Biochemist: The target is UPF0102 protein SAMN02910406_01654, from Oscillospiraceae: MQKKQNSRDIGEDYVCGYLRENGYEILERNFTVRGGEIDIIASQGNKIAFVEVKTRKVGALTTGESAITYTKKQRLIKTARVYLSKKNIKAFCRFDVAVVHHDGGKVVFFKYYRSAFDASSK

The starting design is a nanobody: QVQLVEYGGGSVQAGGYLRLSCVASGSTGYILRMGWYRQAPGKERELVASINVGGSTKYADSVKGRFTISRDNAKNTVYLQMNSLKPEDTAVYYCAARGIGGSSFDYWGQGTQVTVSS

The two are predicted to dock like this:
Amino acid sequence: MQKKQNSRDIGEDYVCGYLRENGYEILERNFTVRGGEIDIIASQGNKIAFVEVKTRKVGALTTGESAITYTKKQRLIKTARVYLSKKNIKAFCRFDVAVVHHDGGKVVFFKYYRSAFDASSK
Amino acid sequence: QVQLVEYGGGSVQAGGYLRLSCVASGSTGYILRMGWYRQAPGKERELVASINVGGSTKYADSVKGRFTISRDNAKNTVYLQMNSLKPEDTAVYYCAARGIGGSSFDYWGQGTQVTVSS
Repeated sequence: MQKKQNSRDIGEDYVCGYLRENGYEILERNFTVRGGEIDIIASQGNKIAFVEVKTRKVGALTTGESAITYTKKQRLIKTARVYLSKKNIKAFCRFDVAVVHHDGGKVVFFKYYRSAFDASSK
Repeated sequence: QVQLVEYGGGSVQAGGYLRLSCVASGSTGYILRMGWYRQAPGKERELVASINVGGSTKYADSVKGRFTISRDNAKNTVYLQMNSLKPEDTAVYYCAARGIGGSSFDYWGQGTQVTVSS
């Protein structure tokens, strides 16, 4: 009879709250197709932001957050193109990264990186 | 250059139902949210329901639990299922759409009359 939240839900919920407070409209969460997933899709102004959320629980941390690998970037780009096609959206897009650390169900560190990479990245 | 055309208005008895549809045509790739407004005689136009491309909905309190908005992205169409209709629902219903970069609804249909008699 109790609400369970895993580490990923805590991070994504926090990032969605941040985005809404900053004038974004959340279009979709956890968009998944064969070969890829996008955590949050949101609009701001004339752009669509595809957001990767990196969430870690405090207590067993390794050294810092790794940069998104080339392979992961390519999967995100391909998945974003599928989304735009399926929704018939013709808009400029960007790829953002949000980093969340939580402890005891509370967020203790947050950083948001606008335009962490673009679709032309190798 | 988006055109919106409403279908499905009419007259029903209280407790009845109607289903409205709105078909969008033109430059629809820039539409992120569609919805329905209504205006009864002597009243201001009010939001009834809206839905974005990802399926997120908003409803006026007066229609929650009775009306359901849905969309078909492939057909560029939104629907409003109106159940348990009351005389207070009598109004002209307008389809509306908001484009990317817009802060408000930019495109409007002609409206369709809904009349609920007691």

How does it sit?

Structural biologist: With each chain numbered sequentially, CDR1 rests Tyr30 on target Lys90 and Leu32 on target Ile89. In CDR2, Asn52 hydrogen-bonds to target Glu25, and Val53 covers target Leu27. CDR3 lies along target Gly45 to Ile48. The binder's Arg33 and Arg98 both form salt bridges with target Glu25. All structures and effects here come from computed predictions of the interface, and none is measured.

Biochemist: What does the first round, L32R, do?

Structural biologist: Predicted affinity decreases sharply. Leu32 lies against target Ile89, while the arginine variant has no reliable placement. A long, charged side chain probably suits that hydrophobic spot poorly.

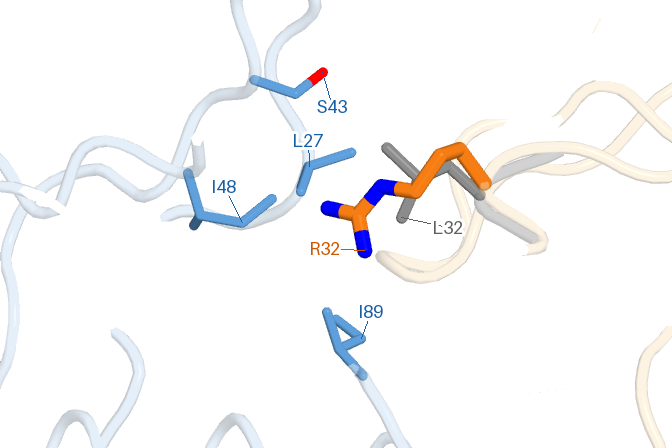
L32R overlaid on the parent's pose, with the old side chain gray, the new one orange, and target Leu27, Ser43, Ile48 and Ile89 blue. In every panel, a dashed line is a polar contact in that particular model; the description keeps to bonds found in a majority of the models.

Biochemist: And N52L+G54F, in CDR2?

Structural biologist: There is a large decrease in predicted affinity, and the pose becomes uncertain. Leucine cannot reproduce Asn52's hydrogen bonds to target Glu25 and the target's Ile26 backbone. Phenylalanine adds bulk where Gly54 only grazes the surface. Either could be responsible.

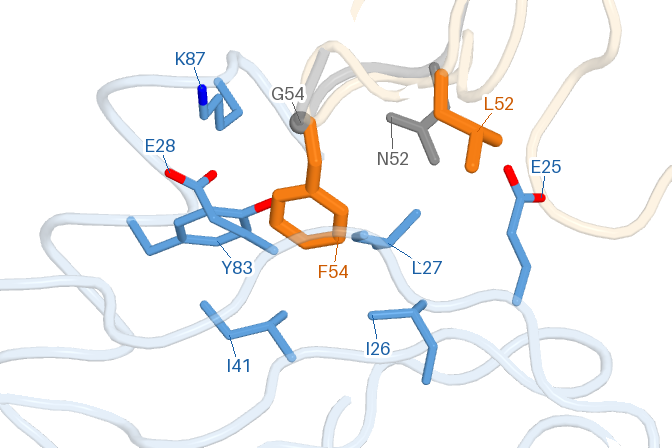
N52L+G54F overlaid on the parent's pose, near target Glu25, Ile26, Leu27, Glu28 and Lys87.

Biochemist: What about G29L+V53H?

Structural biologist: Predicted affinity decreases steeply, with no dependable pose. In the parent, Gly29 bonds backbone to backbone with target Lys90, while Val53 touches target Leu27 and makes a backbone hydrogen bond to target Lys87. Leucine may restrict CDR1, or histidine may fit the nonpolar contact badly.

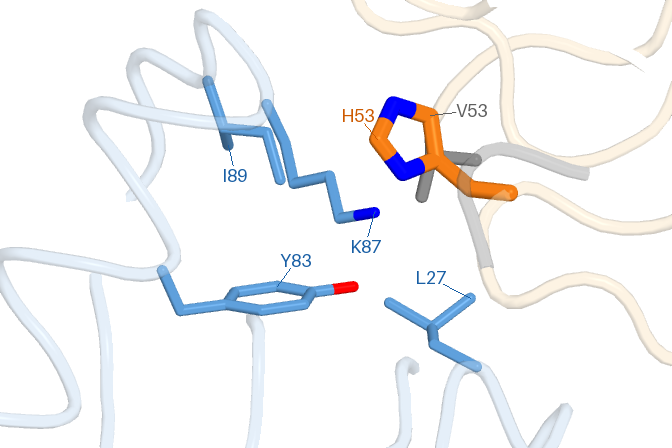
V53H beside target Leu27, Tyr83, Lys87 and Ile89.

Biochemist: How does G54A fare alone?

Structural biologist: Predicted affinity decreases. Gly54 skims target Leu27, Glu28 and Lys87, and the alanine variant cannot be placed with confidence. Since even a methyl group costs something, I infer tight space or a backbone shape that favors glycine.

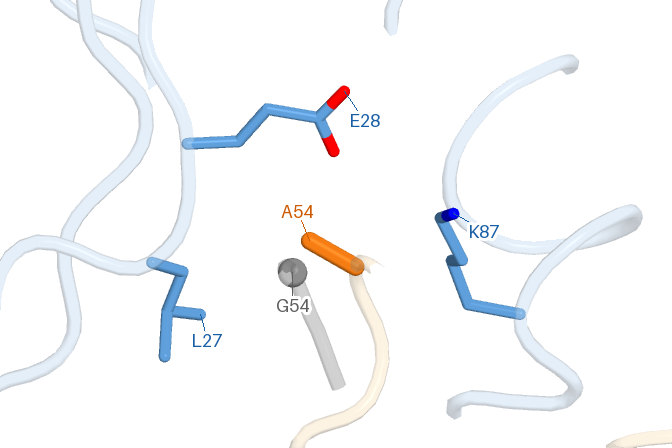
G54A beside target Leu27, Glu28 and Lys87.

Biochemist: What happens with L32N?

Structural biologist: It brings a large decrease in predicted affinity. Asparagine is about leucine's size but polar, and no clear pose emerges. Together with the arginine result, this suggests that the position facing target Ile89 needs hydrophobic character.

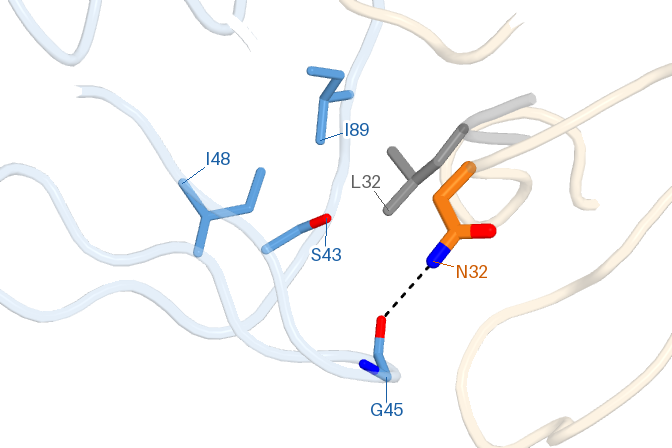
L32N beside target Ser43, Gly45, Ile48 and Ile89.

Biochemist: And R98K+I100R, in CDR3?

Structural biologist: Predicted affinity decreases, and the new contacts are uncertain. Lysine keeps Arg98's charge but alters its reach toward target Glu25. Arginine replaces Ile100's nonpolar contact with target Asn46, Lys47 and Ile48, possibly bringing like charges together. This round cannot separate those effects.

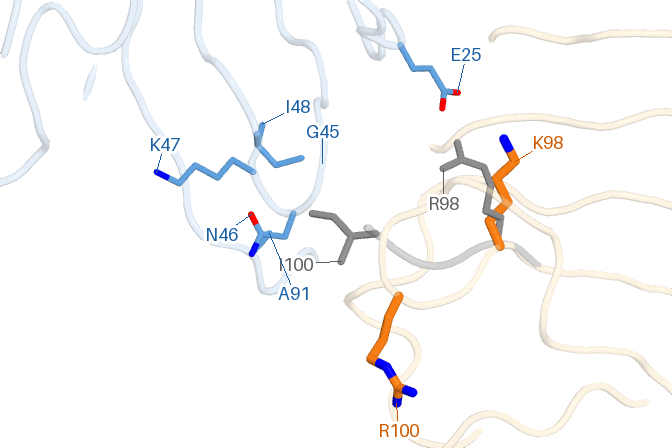
R98K+I100R overlaid on the parent's pose, near target Glu25, Asn46, Lys47 and Ile48.

Biochemist: What comes of V53F+I100D?

Structural biologist: Predicted affinity decreases greatly, leaving no trustworthy pose. Phenylalanine may crowd the place where Val53 meets target Leu27, and aspartate puts a charge where Ile100 meets target Ile48. Both are plausible causes.

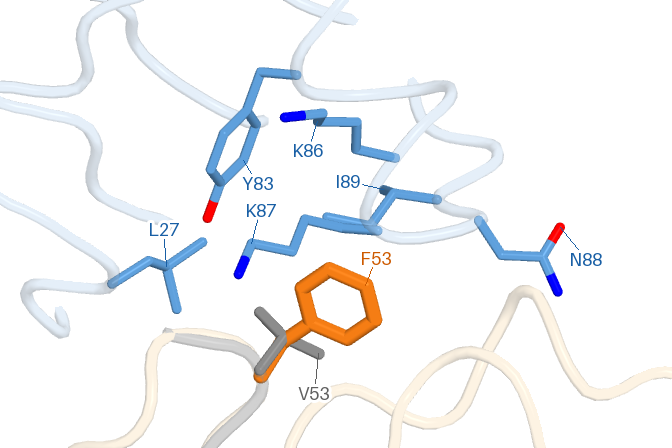
V53F overlaid on the parent's pose, near target Leu27, Tyr83, Lys87 and Ile89.

Biochemist: How about I100F?

Structural biologist: Predicted affinity increases, and this becomes the parent. Phe100 keeps target Asn46 and Ile48, gives up Lys47, and reaches Ser43, Ile89 and Ala91. The broader ring seems to span this partly hydrophobic patch better. Other binder residues adjust too: Tyr30 gains target Ala91, Val53 gains target Ile89, and Leu32 trades target Ile89 for Ser43.

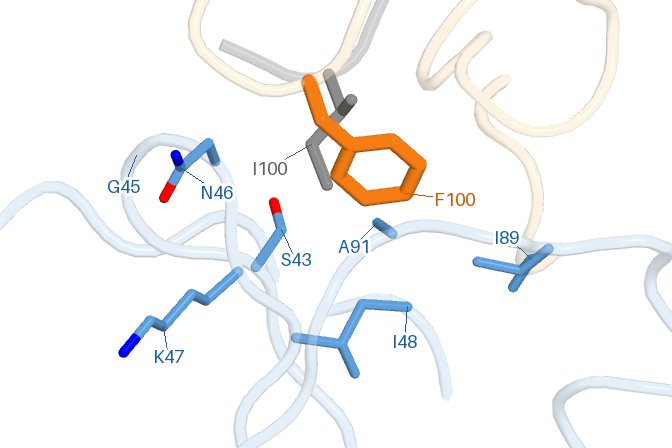
I100F among target Ser43, Asn46, Lys47, Ile48, Ile89 and Ala91.

Biochemist: What does T28H do in CDR1?

Structural biologist: Predicted affinity decreases sharply. In this parent, Thr28 hydrogen-bonds to target Asn88. The larger histidine may be unable to match that geometry, though its variant is too uncertainly placed to tell.

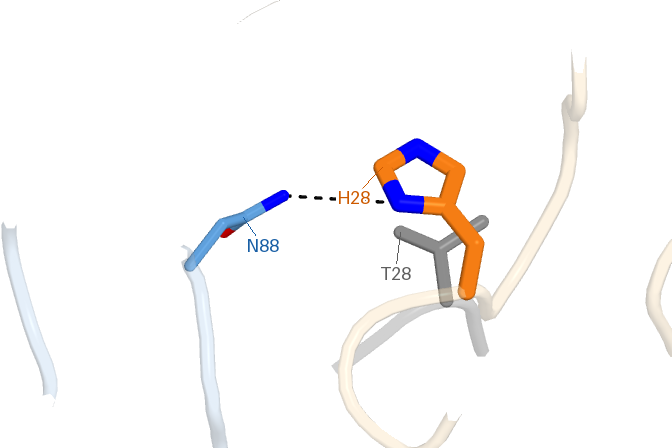
T28H beside target Asn88.

Biochemist: And R33M+F100Y?

Structural biologist: The pair gives a large decrease in predicted affinity and no settled pose. Methionine cannot keep Arg33's salt bridge to target Glu25. Tyrosine adds a hydroxyl to the ring lying against target Ile48, Ile89 and Ala91, where it might lack a hydrogen-bond partner. Neither change can be blamed individually.

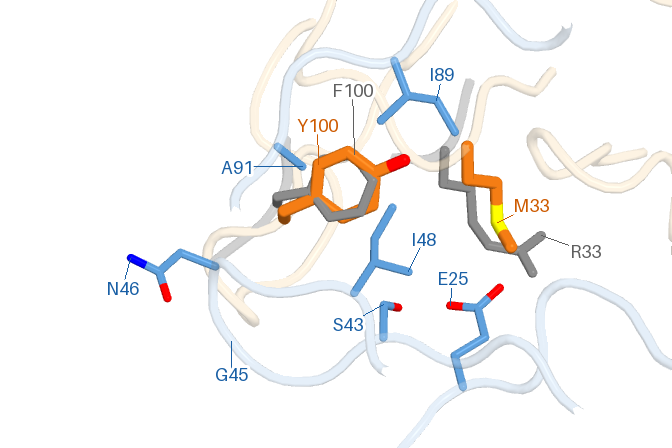
R33M+F100Y near target Glu25, Ser43, Ile48, Ile89 and Ala91.

Biochemist: What about G101T, further along CDR3?

Structural biologist: Predicted affinity decreases steeply. Gly101 makes a main-chain hydrogen bond with target Gly45, and the variant has no convincing placement. Branched threonine probably hinders that close approach of the two backbones.

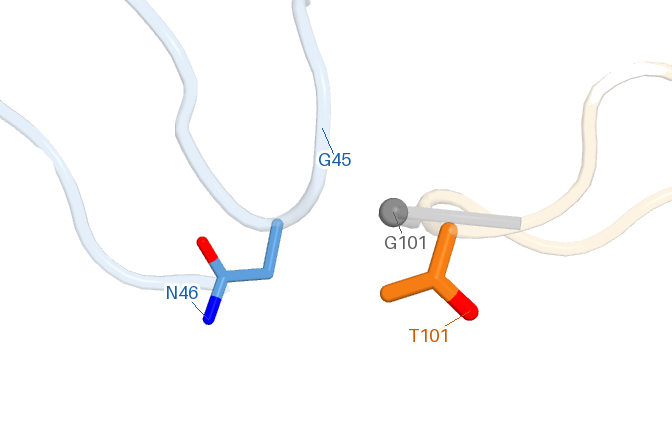
G101T beside target Gly45 and Asn46.

Biochemist: How does L32I compare with the parent?

Structural biologist: Its predicted affinity decreases. Leu32 rests on target Ser43, whereas Ile32 meets target Leu27 instead. Both side chains are hydrophobic and equal in size, so the position of the branch appears to matter too.

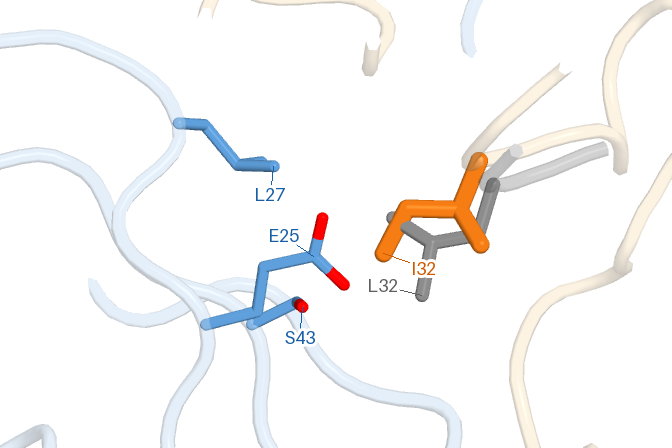
L32I beside target Glu25, Leu27 and Ser43.

Biochemist: And G29A?

Structural biologist: A large decrease in predicted affinity follows. Ala29 keeps the backbone bond to target Lys90 and adds packing against target Ile89 and Lys90. However, Tyr30 loses target Ala91, and Phe100 loses target Ser43. The methyl may nudge the binder out of position, so that a local gain costs contacts elsewhere.

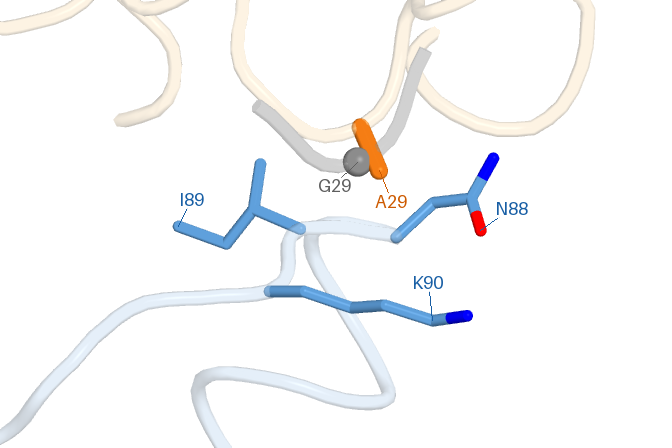
G29A beside target Asn88, Ile89 and Lys90.

Biochemist: What does S56M do in CDR2?

Structural biologist: It increases predicted affinity and joins I100F in the parent. Ser56 only brushes target Ile26, while Met56 settles against target Leu27. The longer, flexible side chain probably covers nonpolar surface that serine cannot reach.

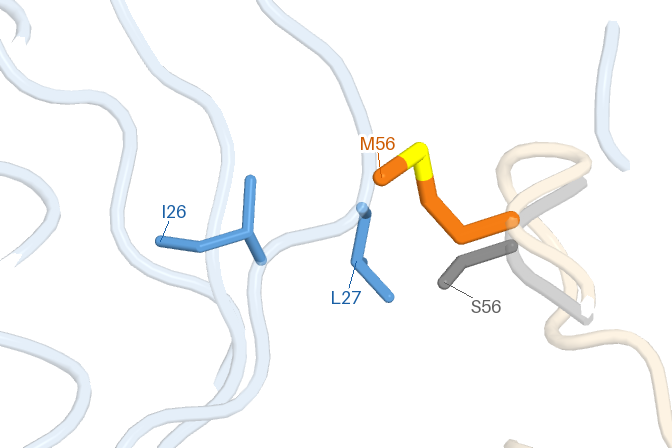
S56M beside target Ile26 and Leu27.

Biochemist: What happens with L32I on this parent?

Structural biologist: Predicted affinity decreases again. Leu32 now touches target Glu25 as well as Ser43, and isoleucine exchanges both for target Leu27. The preference for leucine holds with either serine or methionine at binder position 56.

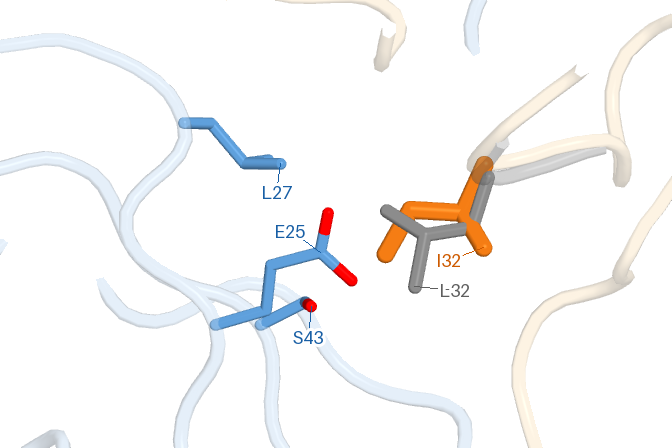
L32I near target Glu25, Leu27 and Ser43.

Biochemist: And L32S?

Structural biologist: Here predicted affinity decreases greatly, and the pose is unresolved. Small, polar serine presumably cannot fill leucine's space against target Glu25 and Ser43. Every polar or charged replacement here carries a large penalty, while isoleucine carries a milder one.

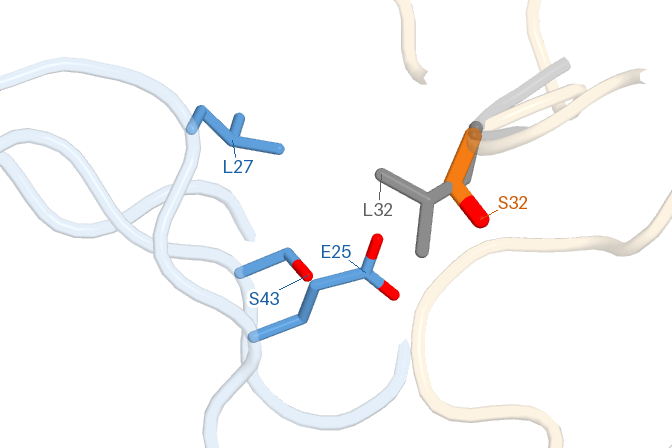
L32S overlaid on the parent's pose, near target Glu25, Leu27 and Ser43.

Biochemist: What about R33I+G99R?

Structural biologist: Predicted affinity increases, and both changes are kept. In CDR1, Ile33 packs against target Glu25 in place of Arg33's salt bridge. Binder Asn52 gains packing on that glutamate, and binder Arg98 loses its bridge to it. Position 99 in CDR3 has no consistent target contact before or after. Close packing may compensate for the lost bridges, since charged groups pay to shed water, but Arg99 could also act indirectly on its loop. Neither change can take the credit alone.

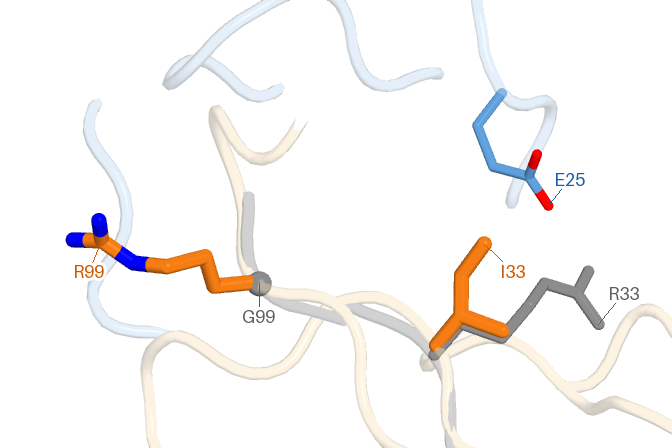
R33I+G99R with target Glu25.

Biochemist: Which design comes out best overall?

Structural biologist: The one carrying R33I+S56M+G99R+I100F. Its predicted affinity is far above that of the start, and its interface is confidently modelled.

Its sequence is: QVQLVEYGGGSVQAGGYLRLSCVASGSTGYILIMGWYRQAPGKERELVASINVGGMTKYADSVKGRFTISRDNAKNTVYLQMNSLKPEDTAVYYCAARRFGGSSFDYWGQGTQVTVSS

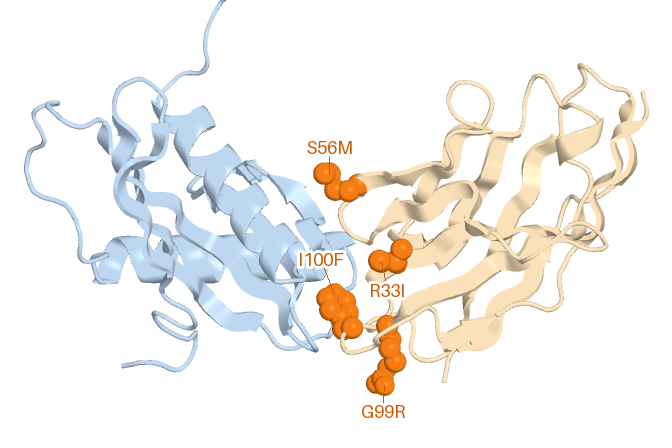
The final complex, with the target pale blue, the binder pale orange, and side chains that differ from the start as orange spheres.

Biochemist: So what does this target want from a binder?

Structural biologist: The predictions favor well-fitted hydrophobic side chains around a few hydrogen bonds. On the binder, Phe100 spans target Ser43, Asn46, Ile89 and Ala91, Val53 and Met56 cover target Leu27, and Tyr30 lies on target Lys90 and Ala91. Binder Leu32 and Ile33 pack against target Glu25, which accepts a hydrogen bond from binder Asn52 and needs no salt bridge, at least with Arg99 present.

They also favor keeping the binder's Thr28 and Gly54, along with Gly29 and Gly101, whose backbones pair with the target's. They disfavor adding side chains at those glycines, or putting a polar, charged or differently branched residue at binder position 32. Charge at binder position 100 and rings at 53 also look unfavorable, though that evidence comes only from paired changes.